A minibinder against an MtnX-like HAD-IB family phosphatase

The surface covered by the binder had two main parts. On one side, helices presented aromatic and aliphatic side chains together with accessible backbone groups. On the other, a hydrophobic patch of methionine, leucine and phenylalanine lay among lysines and acidic residues. The target was an MtnX-like HAD-IB family phosphatase from Elusimicrobia bacterium UBA7019, possibly a single domain of the protein, and the binder was a helical chain of 64 residues. All structures and binding effects described here are predictions and may be mistaken.

Target sequence: MKTKIVLISDFDGTISKKDFFYMVIDTLLKDNKNALAPWNDYLNGKIKHIDALTGIFSQIHLTQQELDELISAIEVDSYFYDTAKYCMEKNIPLYICSAGTNYYIKKRIADALLKYNIILISNDATYSQQDGMRLVAPEKASPYYNSNTGIAKDKIVQKLKDEGFFTIYAGDGKPDFKSAQIADVVFAKDMLLELCKEKNIKTKPFNDFKDILNYIRSIYEQ

Starting binder sequence: MESDEELLEKLQKVIIKRLLNDDGDGDFDDEDIAILEEAKRRGFDNSIYNPKKLVRLIRKMESQ

Co-folded model of the target and the binder:
Amino acid sequence: MKTKIVLISDFDGTISKKDFFYMVIDTLLKDNKNALAPWNDYLNGKIKHIDALTGIFSQIHLTQQELDELISAIEVDSYFYDTAKYCMEKNIPLYICSAGTNYYIKKRIADALLKYNIILISNDATYSQQDGMRLVAPEKASPYYNSNTGIAKDKIVQKLKDEGFFTIYAGDGKPDFKSAQIADVVFAKDMLLELCKEKNIKTKPFNDFKDILNYIRSIYEQ
Amino acid sequence: MESDEELLEKLQKVIIKRLLNDDGDGDFDDEDIAILEEAKRRGFDNSIYNPKKLVRLIRKMESQ
């Protein structure tokens, strides 16, 4: 009997080439000196991650059409789609776990989510041109709740391990760090790689989903 | 007379230290603050607010 495998991935900076958060900053807020205050407060430990994201995203005042155009500009790693296809064909569950929001993730990859049966777990959001985008965490009673990030990625990883899956995790930042300590195999880049090096947590550096797909093939087809 | 590369490597260590302090009580010392202030003075504000750019910048410098 083959080992049950699951792939769990962050979206921003892992599946997408650039965080939607930084797209908003660089495109819409670069000329406003005070726009980054919520993010600086988070980096200084004063507010939680989900509040910092809302603090930045609430400053979006685009029409719906303009917002949809910005979301459509999110660049997705083309090997992610190849990986999703392979996972579906081999009955390997694929999860996207995000401390961002399904608002832009669903809009950007709706067809792939349906076509490849991808399970998306993320914060919700509301949007209006007047009020901007505001993240909505799951209920505090939810088994996947985290007071800092809203969605507790690490609790999702732990649940899948408890169900007997061999867990493969891909991520790029601090919100992935707890998951990286739990998963059986960790693909890490950017700051996640550096955090894991600092704490002697074993990882596989990666450039794109081609690396991840090649690994999954190697262990599945052994 | 620190080079930009040497400063940015120190900045990355400060950012890692901050991110690893999960309870929000930083134990920043005077040297950490001096590194942050010098990075701002040299115009590296983007590397402070976007740690992924900082990591990528350092790797680019090391590969040259």

Each candidate carried one replacement in the binder and was compared with the parent sequence, meaning the best design up to that point.

1. The first candidate carried S47L, in the binder's third helix, where Ser47 made no steady contact with the target. The predicted effect was positive, and this candidate became the parent sequence. Leu47 made no steady contact either, and binder Pro51 lost its packing against target Met191, so the contacts did not explain the gain. Leucine favors helices more than serine does and may have steadied the segment leading to binder Tyr49, which did meet the target.

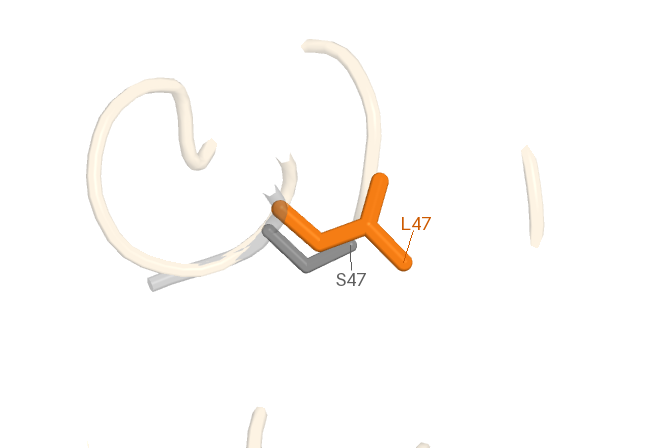
The S47L site, with no target residue near enough to draw; in the close-ups the old side chain is gray, the new one orange and target residues blue. Dashes in these pictures mark polar contacts in a single prediction; the description keeps to bonds found in a majority of the models.

2. L20T altered a residue of the first helix that lay against target Phe177, Leu195, Glu198 and Lys199. Computed binding went down, and Leu20 was kept. Threonine reached the same residues, while binder Ile16 gained contact with target Glu194 and binder Tyr49 with target Asn40. A shorter, partly polar side chain probably fitted this largely nonpolar site less well, even with its neighbors unchanged.

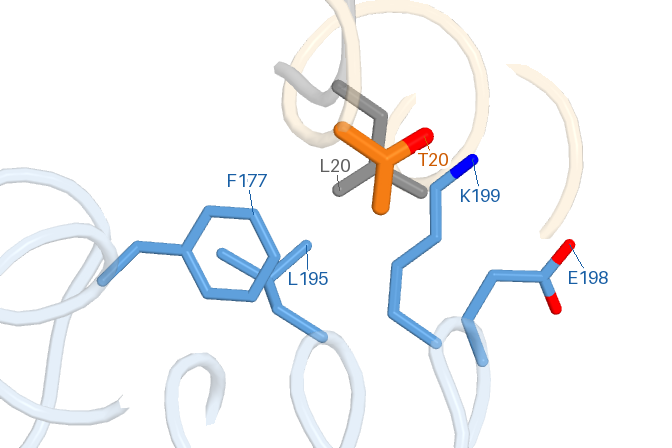
L20T beside target Phe177, Leu195, Glu198 and Lys199.

3. Next door, L19D replaced a leucine that packed against target Lys174, Met191 and Leu195 and hydrogen-bonded to Lys174 through the backbone. Computed binding went up, and the parent sequence now carried S47L+L19D. Binder Asp19 still touched Lys174 and Leu195 but gave up Met191 and the hydrogen bond. Elsewhere, binder Ile16 met target Glu194, and binder Pro51 returned to Met191. A negative charge near Lys174 may have been favorable, although no salt bridge appeared, and the neighboring adjustments could also have contributed.

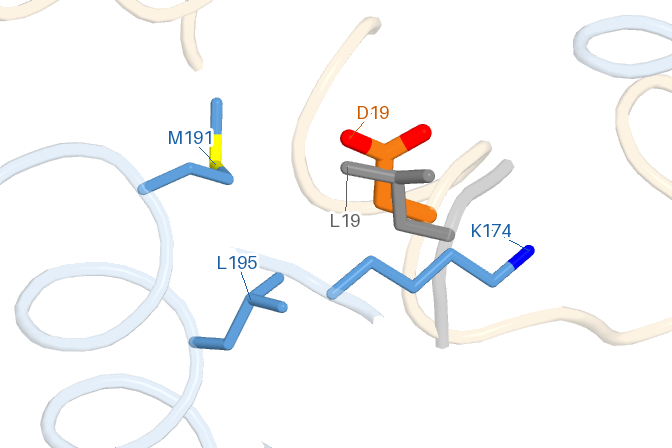
L19D with target Lys174, Met191 and Leu195.

4. R18F changed a first-helix arginine that rested against target Leu43. In the starting design it had also hydrogen-bonded to that residue's backbone, though not in the current parent. The predicted effect was strongly negative, and the replacement was dropped. Phe18 still packed against Leu43, and binder Asp19 gained a backbone hydrogen bond to target Lys174, but binder Tyr49 lost its packing with target Tyr22. Nonpolar contact with Leu43 was apparently insufficient, perhaps because the site also called for a polar group.

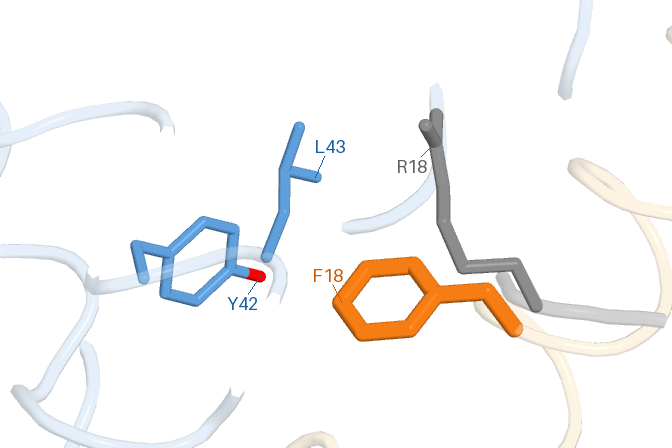
R18F near target Tyr42 and Leu43.

5. In the fourth helix, V55A shortened a side chain that touched target Asp190, Met191 and Glu194. Computed binding stayed about level, so the parent sequence stood. Alanine kept Asp190 and Met191 but no longer reached Glu194, which also lost its salt bridge with binder Arg59. Binder Tyr49 picked up target Ile25. Either the lost contacts were worth little or the new one offset them.

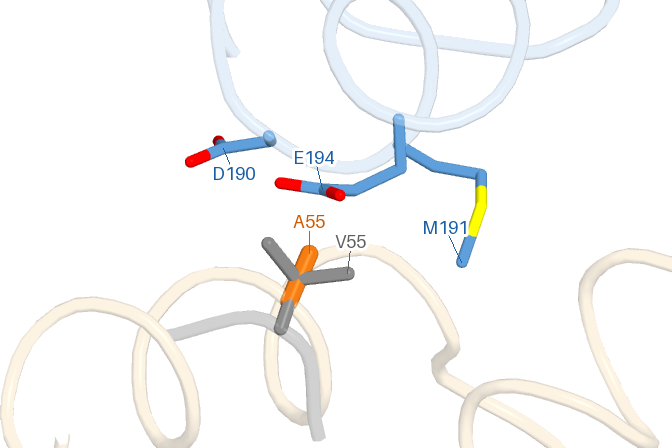
V55A against target Asp190, Met191 and Glu194.

6. The N21A candidate concerned the loop after the first helix, where Asn21 only grazed target Lys174. The predicted effect was neutral, and the replacement was not adopted. Alanine was just as marginal a neighbor of Lys174, suggesting that the asparagine amide added little to recognition.

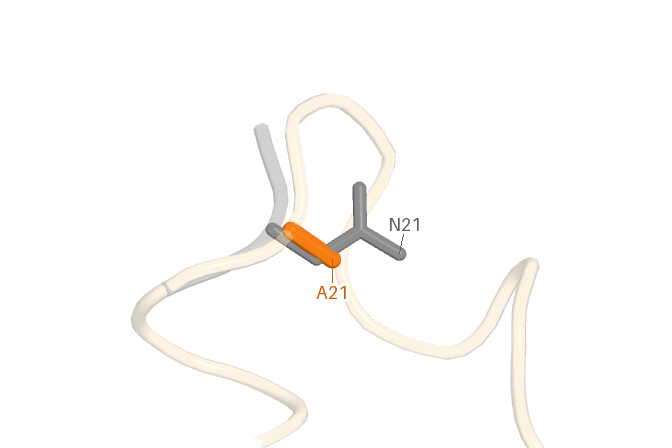
The N21A site, with no target residue within drawing range.

7. I15F placed an aromatic ring in the first helix, where Ile15 had only faint contact with target Met191. Computed binding fell, and isoleucine stayed. The ring came into no firmer contact with Met191. Binder Asp19 and Asn21 gained backbone hydrogen bonds to target Lys174, but binder Tyr49 lost its packing with target Tyr22 and Trp39, and binder Pro51 left Met191. The added bulk may have shifted the binder's helices, disturbing contacts well away from the replacement.

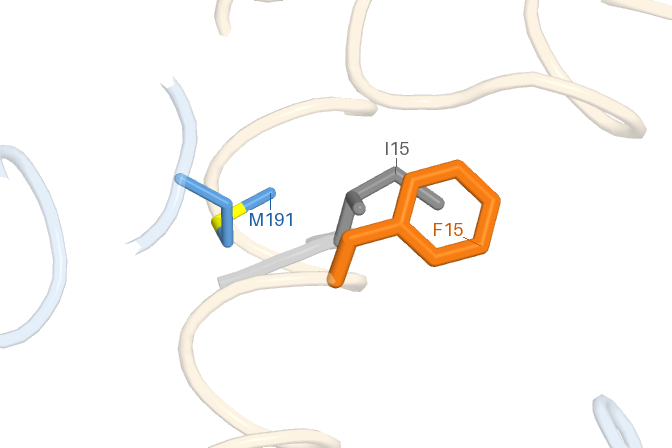
I15F next to target Met191.

8. With R18I, the arginine lying on target Leu43 was exchanged for a branched aliphatic residue. The result was a large drop in computed binding, and the candidate was set aside. Ile18 retained the Leu43 contact. Binder Ile15 gained packing with target Met191, and target Lys174 acquired a backbone hydrogen bond with binder Asp19 and a salt bridge with binder Asp22. However, binder Tyr49 lost its packing with target Tyr22, and binder Pro51 with Met191. As with phenylalanine, new contacts elsewhere seemed unable to make up for the missing polar side chain.

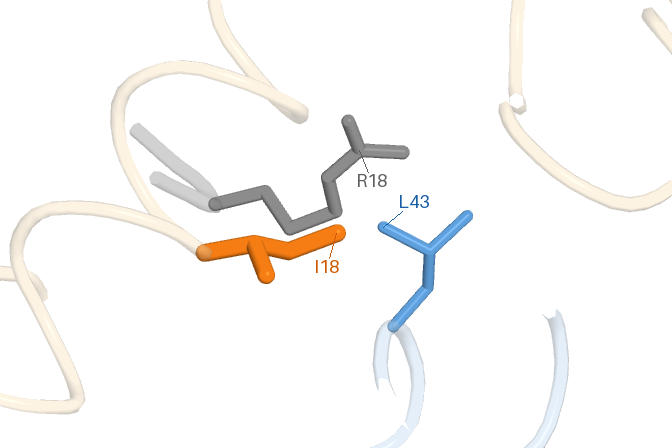
R18I beside target Leu43.

9. N50L changed the residue linking the third and fourth helices, where Asn50 packed against target Tyr22. The predicted effect was sharply negative, and Asn50 remained. No reliable bound arrangement emerged for this candidate, so its contacts could not be read. Asparagine just before a helix often caps it by accepting a hydrogen bond from the backbone, which leucine's side chain cannot do. Losing such a cap might have unsettled both binder Tyr49 and the fourth helix.

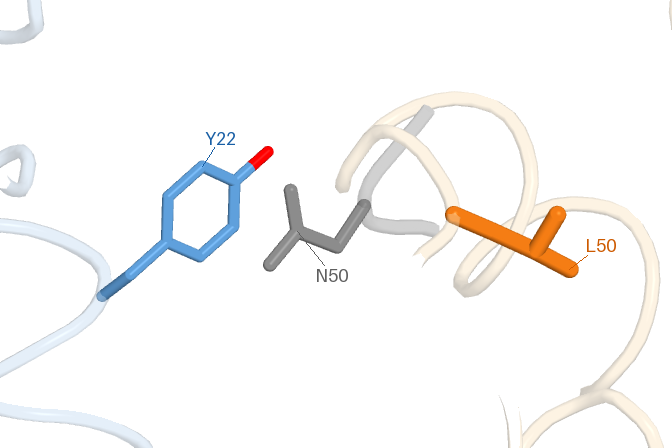
N50L near target Tyr22, with the variant overlaid on the earlier design's pose.

10. R18M substituted a flexible, uncharged chain for the arginine touching target Leu43. Computed binding went down steeply, leaving the parent sequence in place. Met18 held no steady contact with the target, and binder Tyr49 lost its packing with target Trp39, although binder Asp19 again formed the backbone hydrogen bond to target Lys174. Length and flexibility alone evidently did not reproduce what arginine supplied.

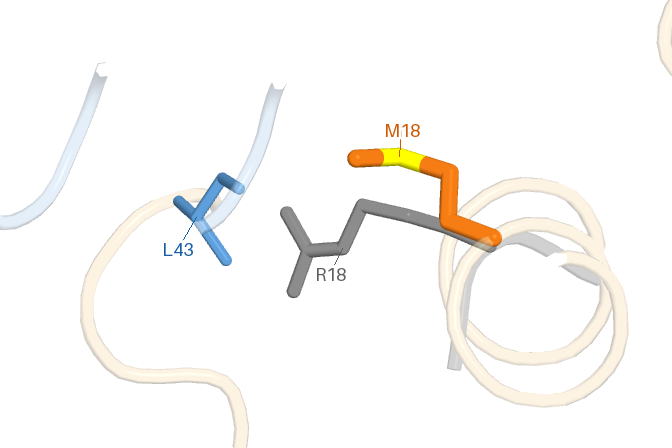
R18M with target Leu43.

11. Earlier in the first helix, Q12M replaced a glutamine that merely brushed target Glu194. There was no appreciable predicted effect, and Gln12 was retained. Met12 packed against target Met191 and Glu194, and binder Ile16 and Asp19 also reached Met191, while Ile16 let go of Glu194. Extra packing at this edge of the interface seemed to bring no net benefit.

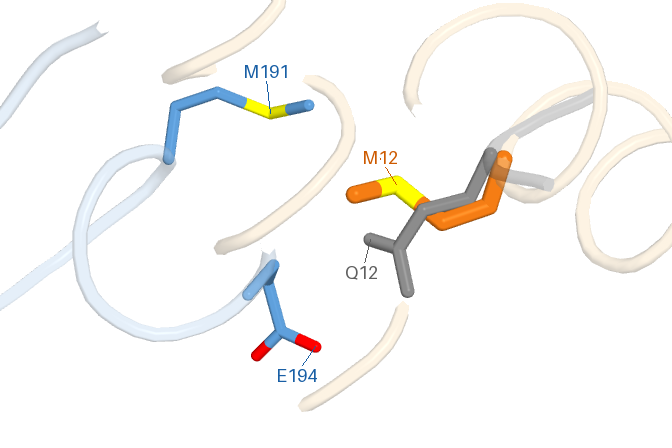
Q12M alongside target Met191 and Glu194.

12. R18H put an imidazole ring in place of the arginine next to target Leu43. The predicted effect was negative, though less so than for phenylalanine, isoleucine or methionine, and Arg18 was kept. His18 hydrogen-bonded to the Leu43 backbone, as arginine had in the starting design. Binder Tyr49 gained contact with target Asn40 but lost its packing with target Tyr22. The series suggested that a hydrogen-bond donor suited this position, with arginine's reach or charge providing something more.

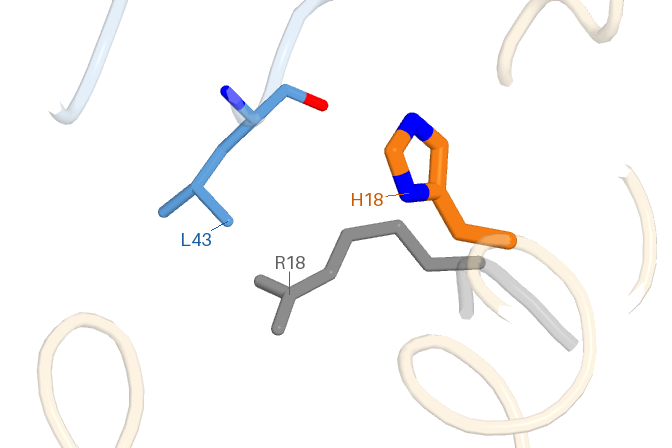
R18H at target Leu43.

13. The D25Q candidate removed a negative charge from the loop after the first helix, where Asp25 lay just within reach of target Asn44 and Lys46. Computed binding was essentially unchanged, and the parent sequence was carried on. Gln25 packed against Asn44. This peripheral position appeared to accept either polar residue.

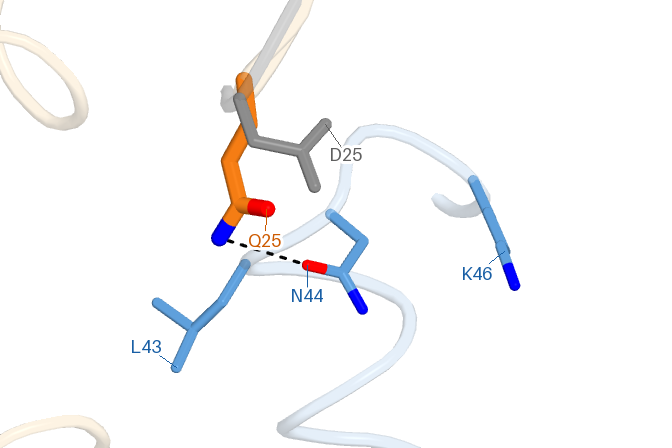
D25Q near target Leu43, Asn44 and Lys46.

14. L20F enlarged the leucine seated among target Phe177, Leu195, Glu198 and Lys199. Computed binding went far down, so leucine was retained. Phe20 touched the same residues, binder Asp19 gained the backbone hydrogen bond to target Lys174, and binder Ile16 lost target Glu194. Since the smaller threonine had also fared worse, the site probably selected for size and shape, with a rigid ring especially hard to accommodate.

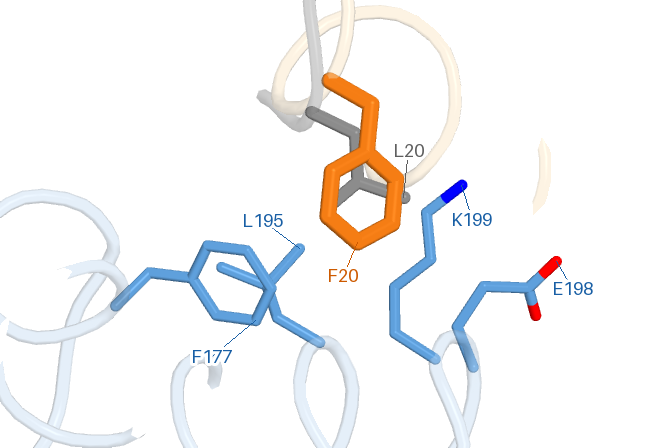
L20F among target Phe177, Leu195, Glu198 and Lys199.

15. I16K introduced a positive charge where Ile16, in the first helix, packed against target Glu194 and Glu198. The predicted effect was negative, and the replacement was not kept. Lys16 formed a salt bridge with Glu198 and packed against Glu194 and target Leu195. An ion pair near solvent often yields little, and here it may not have repaid the cost of immobilizing lysine and losing isoleucine's compact nonpolar surface.

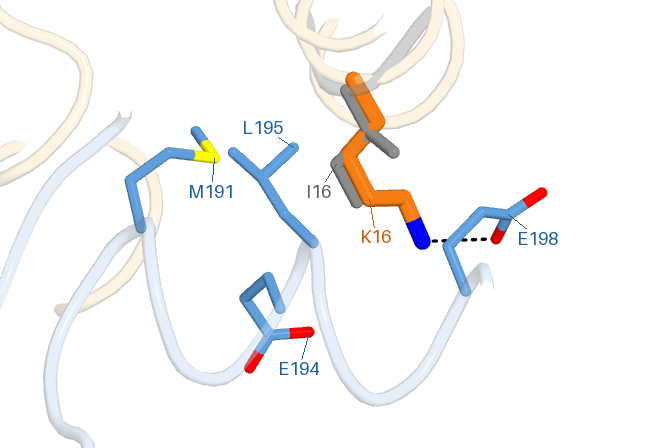
I16K with target Met191, Glu194, Leu195 and Glu198.

The best design overall was the third candidate, S47L+L19D, which had a confidently modelled interface and better computed binding than the starting design.

Final binder sequence: MESDEELLEKLQKVIIKRDLNDDGDGDFDDEDIAILEEAKRRGFDNLIYNPKKLVRLIRKMESQ

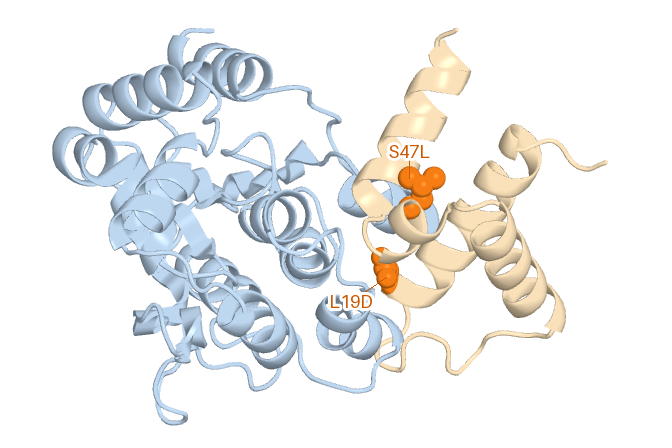
The final complex, with the target pale blue, the binder pale orange and the side chains that differ from the start shown as orange spheres.

On the binder's first helix, the predictions favored leucine at position 20 for the site around target Phe177 and Leu195, aspartate at 19 beside target Lys174, arginine at 18 beside target Leu43, and isoleucine over lysine at 16. Farther along, they favored asparagine at 50 and leucine at 47, the latter without direct target contact. Binder positions 12, 21, 25 and 55 tolerated the replacements tried.

Other modelled contacts were not tested by replacement. Binder Tyr49 lay against target Tyr22, Leu36 and Trp39, and binder Pro51 against target Met191. Binder Lys52, Arg56 and Arg59 formed salt bridges with the acidic surface made by target Asp19, Asp172, Asp190 and Glu194.

The predictions argued against nonpolar residues at binder position 18, aromatic bulk at 15 or 20, threonine at 20 and leucine at 50. They favored preserving the fit and polarity of these side chains over adding contacts, since new hydrogen bonds and salt bridges repeatedly accompanied weaker computed binding.